# Nanobody variants against a DUF4625 domain-containing protein from Leadbetterella byssophila

Target sequence: MKKYIIFLFTLVVFAACKDNDPVIPGPQIQDLEVGSKNSKTVQRGKDLHLEAQVVAEAGIEIVRISIHPKSGAEGWTLSREVPELVGKKNGEIHLHLDIPADVTPGLYHVDIEVKDKAGKVAEAESDLTITE

Starting nanobody (VHH) sequence: QVQLQESGGGLVQAGGSLRLSCAASGSTSSIKVTGWYRQAPGKEREQVAGISSDGRTNYADSVKGRFTISRDNDTVYLQMNSLKPEDTAVYYCAALVRRYGRGYRQTFYWGQGTQVTVSS

Structure prediction before any mutation:
């Protein structure tokens, strides 16, 4: 008795071939709010409000938040993951981050990175002014 | 960095037309795709049209034949004809910038949104 296994050949579309595809696949970061009422400012020693919506049809693998001085100057940095969102297809970043009272006031960058389970990465960025 | 400014939203009767404009400024040469998205209250934001830097276009099935996306320099337009009450939403312009590094990376820049209201 002979068994025949029939394999269906599926056309595999390489990610590089979709570099300029007008349909945008992959994760999205929407409605980013940095500071109360999207003020993009916080006083040192206070907490920073950070909020965004995350959409990832393939499922969220990593959500990472980074804060660092603008232009590569020395100063305070933060790196924080949001593991509560891992595995979800839709989720909200909603954080209150304590800013140490001894940080150097000035201009900072806030970077948000979302990686989905298909390996695609979305990034969003905002300025942040840390005041006295 | 890319800044987007939408205009052209408003109130229109069903069957009417509107033309939305999205003016891009900043590092516009790095934009790979500009798209129009819409979000009705309580719903997820959905792409209704997109145009790539090389001019290819795509449309959601719900707007095919009624909406046309086009680009002139750093301004992307959405011509919306035969409008229906179901088209009522906030319309957002979005620009995708691709950054190279470890893995496949992309950054979305969003406009503030413009309200489109279609009355019956």

The site comprised a proline-rich target segment from Asn20 to Pro27, the strand that followed it, and a strand bearing Val121, Glu123 and Glu125. Binder CDR1 and CDR2 lay against target Asn20 to Ile24. CDR3 paired its backbone with target Val121 and Glu123, while the framework reached target Ile29 to Asp31 and Asn90.

All structures and changes in binding were computed predictions, and none was confirmed by measurement. Each variant was made by editing the best binder so far, termed the reference, and was compared with it. Numbering is sequential along each chain and follows no antibody scheme.

## 1. Positions 51, 52 and 96

Per the model, binding after editing isoleucine 51 to valine, serine 52 to aspartate and leucine 96 to phenylalanine moved downward. In the reference, binder Ile51 grazed target Pro22, Ser52 rested on target Asn20, and Leu96 lay against target Ile24. The variant could not be placed reliably. A negative charge near target Asp21 or a ring crowding target Ile24 may have been responsible.

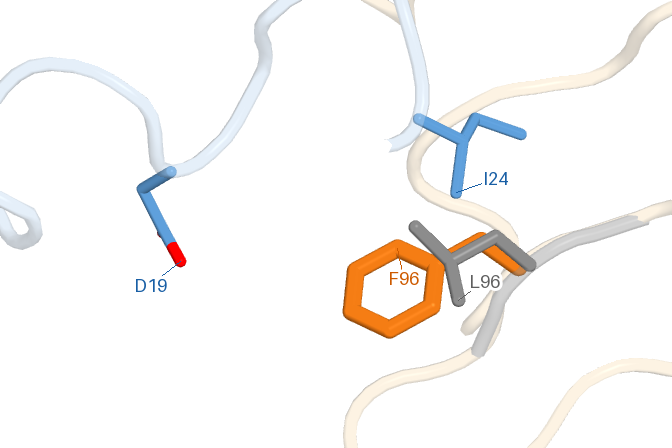
Leucine 96 to phenylalanine, overlaid on the reference pose, with the old side chain gray, the new one orange, and target Asp19 and Ile24 blue. Dashes in these pictures mark polar contacts in a single prediction; a bond that most other predictions lack is treated as absent in the text.

## 2. Position 104

There was reason to expect that tyrosine 104 to glycine made binding weaker. Binder Tyr104 had only brushed target Val121, and the variant gave no dependable pose, so contacts did not explain the loss. Glycine may have loosened CDR3 beside the residues that paired with the target strand.

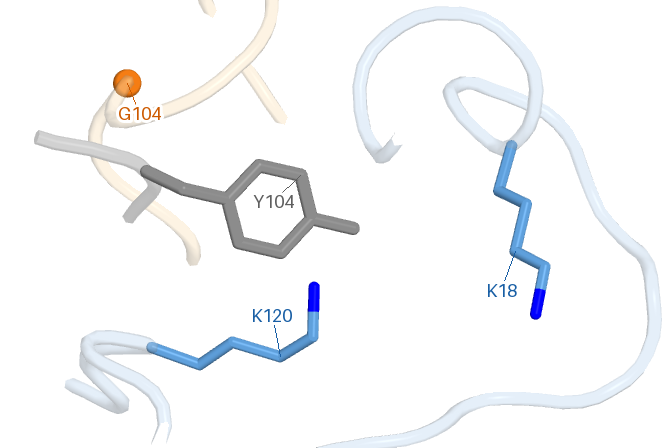
Tyrosine 104 to glycine, overlaid on the reference pose, with target Lys18 and Lys120.

## 3. Positions 52, 104 and 108

Together, serine 52 to aspartate, tyrosine 104 to phenylalanine and phenylalanine 108 to valine were predicted to weaken the interaction. The original residues had met target Asn20, Val121 (marginally), and Ile24 and Gln28, respectively; their replacements could not be located with confidence. Binder Asp52 had now appeared in two weaker variants, though never alone.

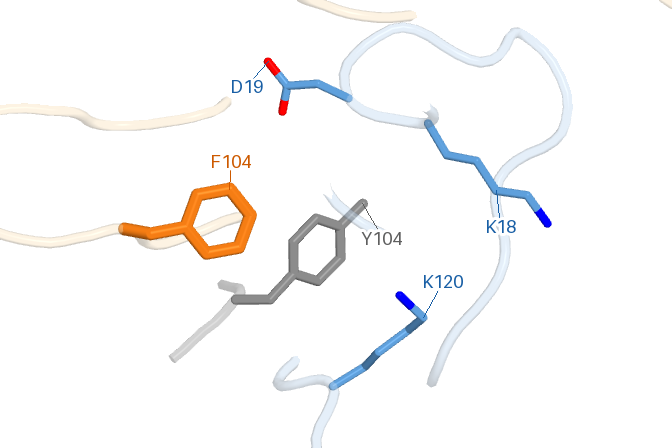
Tyrosine 104 to phenylalanine, overlaid on the reference pose, with target Lys18, Asp19 and Lys120.

## 4. Position 108

In predicted binding, the phenylalanine 108 to valine variant was improved, and it became the reference. Binder Val108 kept the contact with target Ile24 and gave up that with Gln28, while binder Thr107 gained a hydrogen bond to target Glu123. A smaller nonpolar side chain may have let CDR3 settle more comfortably. The result pointed to the edits at 52, 104 or both as the liability in variant 3.

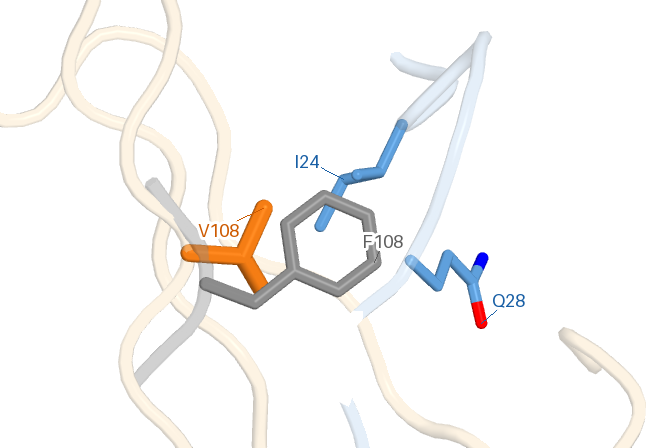
Phenylalanine 108 to valine, with target Ile24 and Gln28.

## 5. Positions 56, 105 and 106

The variant combining arginine 56 to glycine, arginine 105 to alanine and glutamine 106 to serine was predicted to lose much affinity. Binder Arg56 and Arg105 had formed salt bridges with target Asp21 and Glu123, respectively, and binder Gln106 had hydrogen-bonded to the backbone of target Pro25, Val121 and Glu123. No reliable pose emerged. Removing positive charges from an acidic site while shortening residue 106 plausibly weakened both CDR2 and CDR3 contacts.

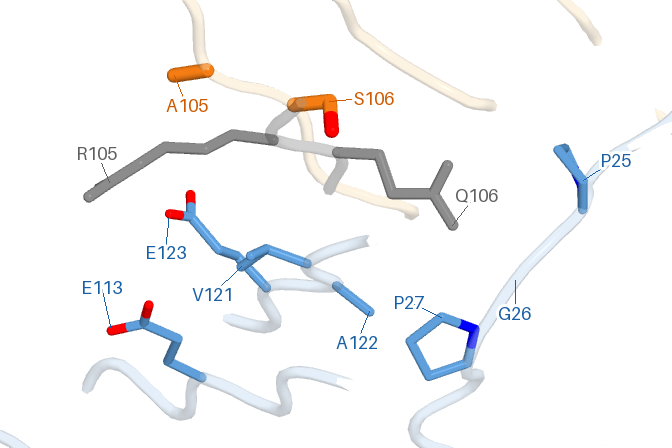
Glutamine 106 to serine and arginine 105 to alanine, overlaid on the reference pose, with target Pro25, Glu113, Val121 and Glu123.

## 6. Positions 33, 105 and 109

Modelled binding after valine 33 to threonine, arginine 105 to leucine and tyrosine 109 to phenylalanine deteriorated sharply, and the pose was uncertain. Each edit carried a possible cost. Threonine put a hydroxyl where valine had packed against target Pro22 and Ile24, leucine could not form the salt bridge to target Glu123, and phenylalanine lacked tyrosine's hydroxyl for bonding to target Glu125.

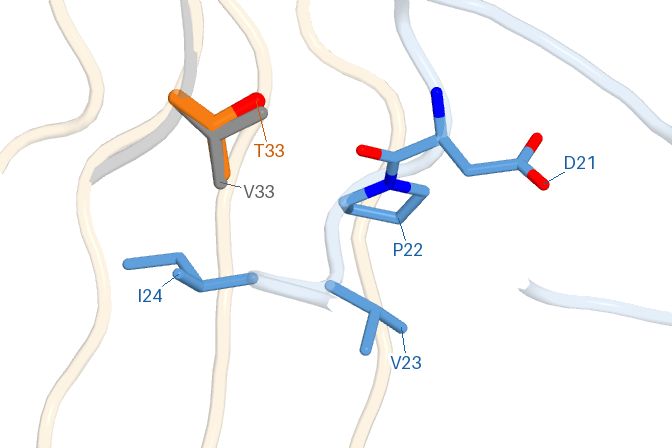
Valine 33 to threonine, overlaid on the reference pose, with target Asp21 to Ile24.

## 7. Position 33

Per the model, binding after valine 33 to tyrosine moved far below that of the reference. Binder Val33 had sat against target Pro22 and Ile24. The much larger ring may not have been accommodated in this binder, although no trustworthy pose was available to show it.

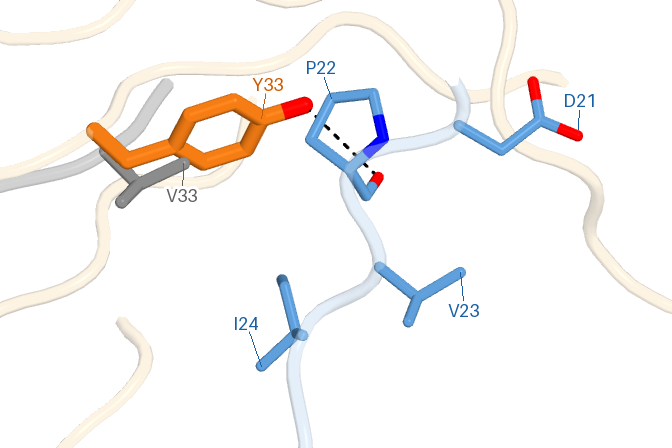
Valine 33 to tyrosine, with target Asp21 to Ile24.

## 8. Positions 56, 57 and 58

There was reason to expect that arginine 56 to lysine, threonine 57 to leucine and asparagine 58 to leucine made binding much stronger. All three were carried into the new reference.

Binder Lys56 stayed against target Pro22 but, in this model, lacked arginine's contacts with target Asn20 and its salt bridge to Asp21. Binder Leu57, like threonine, only grazed target Pro22. Binder Leu58 covered target Pro22 and Val23 as asparagine had, and its hydrocarbon side chain probably suited that nonpolar patch better, though no edit was isolated.

Elsewhere, binder Gln1 gained a hydrogen bond to target Glu125, and binder Gln47 and Gln106 gained bonds to the backbone of target Ile24 and Pro27, respectively. Binder Thr107 and Tyr109 lost theirs to target Glu123 and Glu125.

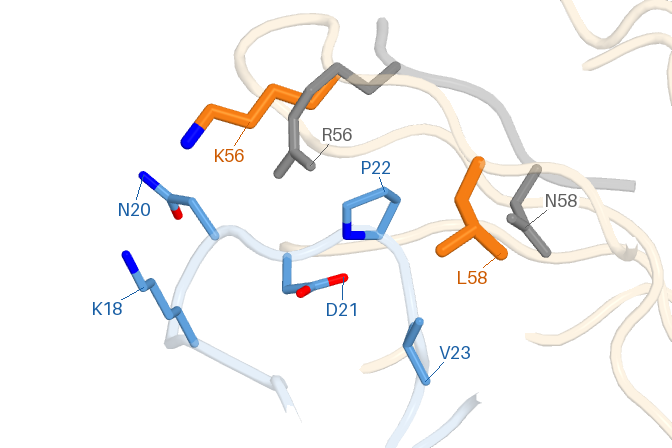
Arginine 56 to lysine and asparagine 58 to leucine, with target Asn20 to Val23.

## 9. Positions 35, 52 and 58

Together, glycine 35 to lysine, serine 52 to lysine and leucine 58 to valine greatly weakened the computed interaction, leaving no credible pose. Binder Gly35 had lightly touched target Ile24, and binder Ser52 target Asn20 and Pro22. Long, charged lysines may have lacked room there, while valine offered less reach than leucine toward target Pro22 and Val23.

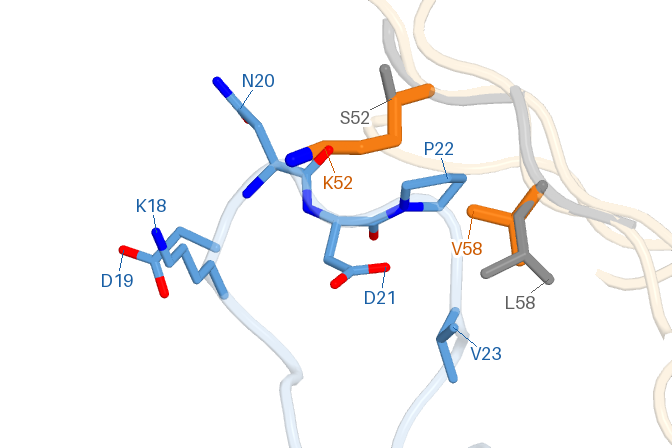
Leucine 58 to valine and serine 52 to lysine, overlaid on the reference pose, with target Lys18 to Val23.

## 10. Positions 35, 57 and 106

In predicted binding, the variant with glycine 35 to leucine, leucine 57 to tryptophan and glutamine 106 to arginine was severely impaired. Its placement was unresolved. The first two edits added bulk at marginal contacts with target Ile24 and Pro22. Binder Gln106 had bonded to the backbone of target Pro25 and Pro27, a geometry that the longer arginine might not reproduce.

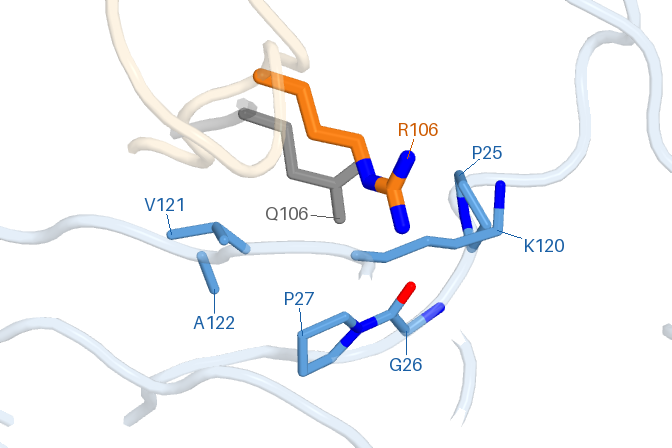
Glutamine 106 to arginine, overlaid on the reference pose, with target Pro25 to Pro27 and Val121.

## 11. Positions 58, 99 and 106

The variant combining leucine 58 to asparagine, arginine 99 to tryptophan and glutamine 106 to threonine was expected to lose considerable affinity. Without a reliable pose, the causes could only be inferred. Asparagine returned a polar group to target Pro22 and Val23, tryptophan removed a positive charge near target Glu123, and threonine was probably too short to reach the backbone of target Pro25 and Pro27.

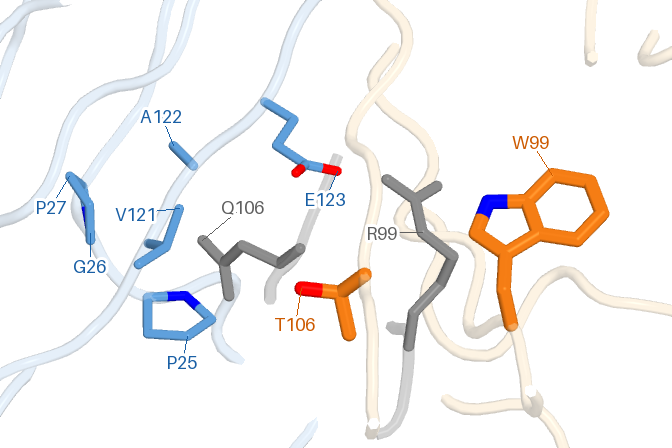
Glutamine 106 to threonine and arginine 99 to tryptophan, overlaid on the reference pose, with target Pro25 to Pro27 and Glu123.

## 12. Position 33

Modelled binding after valine 33 to tyrosine, now tested with the edited CDR2, again deteriorated greatly. Binder Tyr33 touched target Val23 as well as Pro22 and Ile24. Binder Lys56 gained a salt bridge to target Asp21, and binder Gln106 gained packing against target Pro25 and Ala122. However, binder Tyr37 and Gln47 lost hydrogen bonds to target Gln28 and the Ile24 backbone, and binder Leu58 left target Val23. The ring may have won its contact at its neighbours' expense.

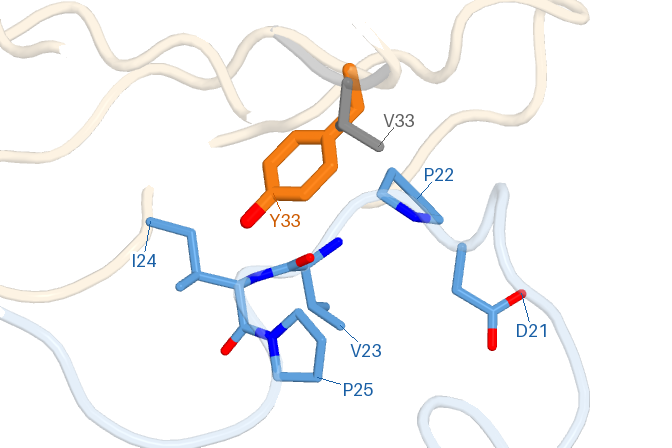
Valine 33 to tyrosine, with target Asp21 to Pro25.

## 13. Positions 33, 50 and 99

Per the model, binding after valine 33 to threonine, glycine 50 to lysine and arginine 99 to glutamine moved steeply downward. The complex could not be modelled with confidence. The first two edits brought polarity and charge toward nonpolar target Pro22, a likely mismatch, and the third neutralized a residue that had skimmed target Glu123.

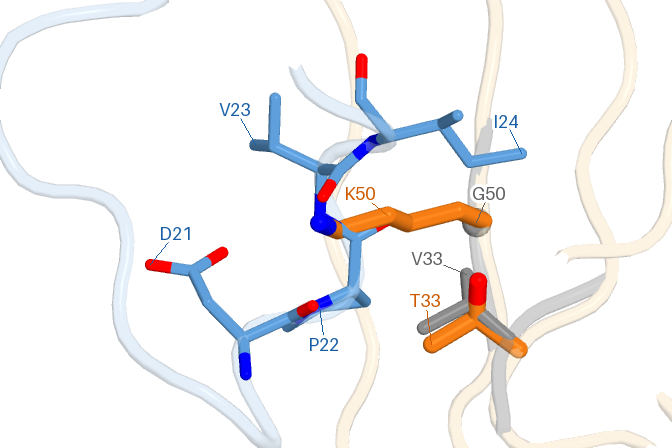
Valine 33 to threonine and glycine 50 to lysine, overlaid on the reference pose, with target Asp21 to Ile24.

## 14. Positions 33, 34 and 98

There was reason to expect that valine 33 to tyrosine, threonine 34 to methionine and arginine 98 to valine made binding stronger. This variant became the reference.

Binder Tyr33 again spanned target Pro22, Val23 and Ile24. Binder residue 34 had no persistent target contact before or after, and Val98 gave up arginine's hydrogen bond to the target Asp19 backbone. Binder Ser52 gained packing against target Pro22, and binder Gln106 exchanged its bond to the target Pro25 backbone for one to Gly26. Binder Gln47 and Leu58 lost the same contacts as in variant 12.

Because tyrosine alone had fared badly on the same reference, Met34, Val98 or both apparently made the difference, perhaps by reshaping the loops around the ring.

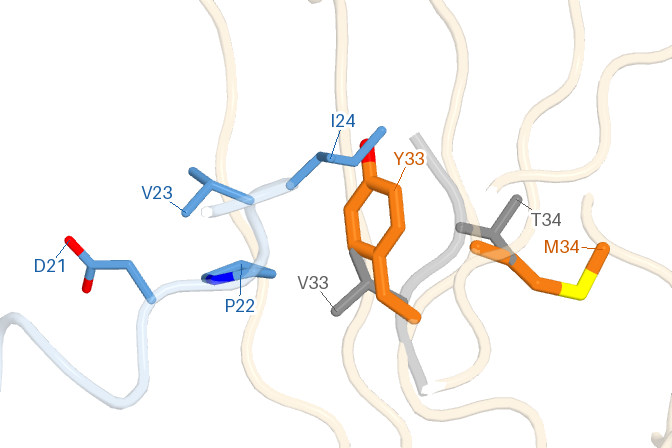
Valine 33 to tyrosine and threonine 34 to methionine, with target Asp21 to Ile24.

## 15. Positions 33, 99 and 105

Together, tyrosine 33 to histidine, arginine 99 to lysine and arginine 105 to glutamine were predicted to weaken the interaction severely. No dependable pose was obtained. Histidine offered less nonpolar surface to target Pro22 through Ile24, and glutamine could not keep the salt bridges of binder Arg105 to target Glu113 and Glu123. Either seemed a likelier cause than the charge-preserving edit at peripheral position 99.

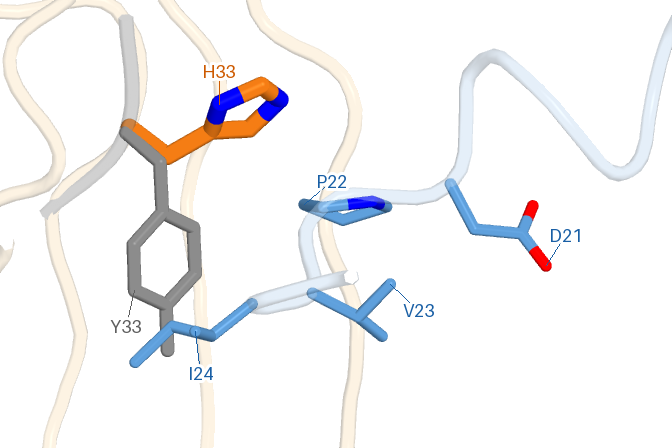
Tyrosine 33 to histidine, overlaid on the reference pose, with target Asp21 to Ile24.

## 16. Positions 33, 104 and 107

In computed binding, the variant with tyrosine 33 to arginine, tyrosine 104 to glutamine and threonine 107 to serine was heavily impaired, and its pose was doubtful. Arginine probably suited nonpolar target Pro22 through Ile24 poorly. Binder Tyr104 had by now come to lie against target Lys120 and pair its backbone with target Val121, so losing its ring may also have mattered. Binder Thr107 had scarcely reached target Glu123.

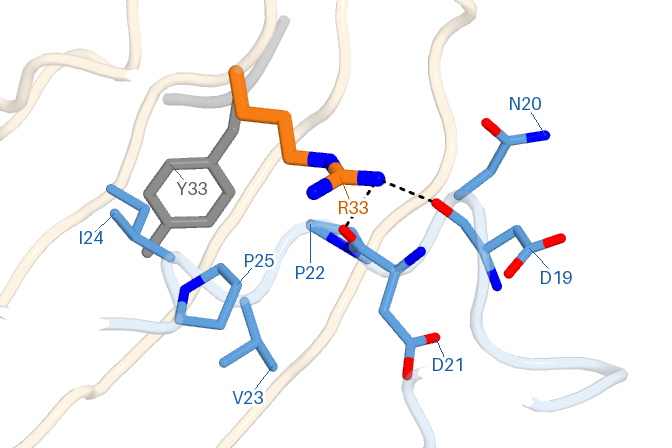
Tyrosine 33 to arginine, with target Asp19 to Pro25.

## 17. Position 96

The leucine 96 to isoleucine variant was predicted to lose much affinity. Binder Leu96 had only grazed target Val23 and Pro25, whereas Ile96 packed against target Ile24, as binder Trp110 now did. Binder Ser52 lost its packing against target Pro22. These modest changes did not explain so large a loss; branching nearer the backbone may have strained the base of CDR3.

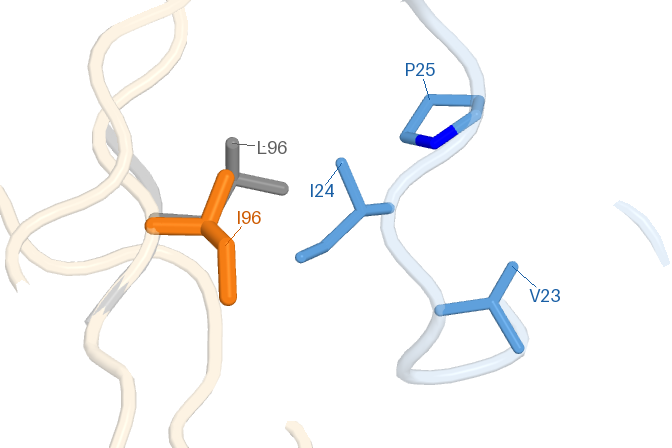
Leucine 96 to isoleucine, with target Val23, Ile24 and Pro25.

## 18. Position 50

Modelled binding after glycine 50 to asparagine deteriorated greatly, and the binder could not be placed reliably. Binder Gly50 had lightly touched target Pro22. Together with the lysine of variant 13, this suggested that a side chain here occupied space the target needed.

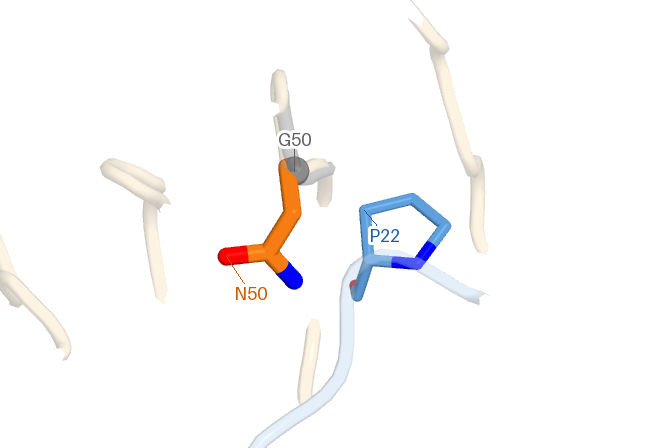
Glycine 50 to asparagine, overlaid on the reference pose, with target Pro22.

## Final design and preferences of the target

Variant 14 was the best overall, with a confidently modelled interface and predicted binding far better than that of the starting design. It carried valine 33 to tyrosine, threonine 34 to methionine, arginine 56 to lysine, threonine 57 to leucine, asparagine 58 to leucine, arginine 98 to valine and phenylalanine 108 to valine.

Final sequence: QVQLQESGGGLVQAGGSLRLSCAASGSTSSIKYMGWYRQAPGKEREQVAGISSDGKLLYADSVKGRFTISRDNDTVYLQMNSLKPEDTAVYYCAALVVRYGRGYRQTVYWGQGTQVTVSS

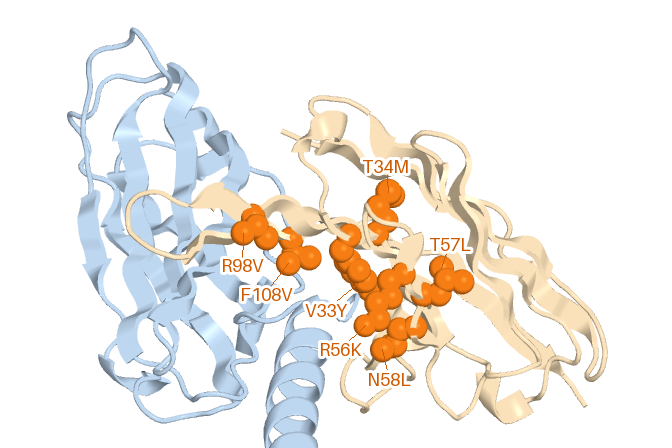
The final complex, with the target pale blue, the binder pale orange and side chains that differ from the start as orange spheres.

The predictions favored nonpolar cover for target Pro22 through Ile24, supplied by binder Leu58, a compact Val108, and either Val33 or, only alongside Met34 and Val98, Tyr33. They favored positive residues opposite the target's acids, with binder Lys56 at Asp21 and binder Arg105 at Glu113 and Glu123. Binder Tyr104 and Gln106 paired with the target strand, and Gln106 also reached the backbone of the proline-rich loop. Support for positions 56, 58, 105 and 106 came only from combined edits. Binder Tyr37, Arg45, Gln47 and Trp110 supplied framework contacts and were never varied.

The predictions disfavored asparagine at binder position 50, isoleucine at 96, glycine at 104 and tyrosine introduced alone at 33. Less directly, they argued against bulk at 35, charge at 52, threonine, histidine or arginine at 33, and replacement of Arg105 or Gln106.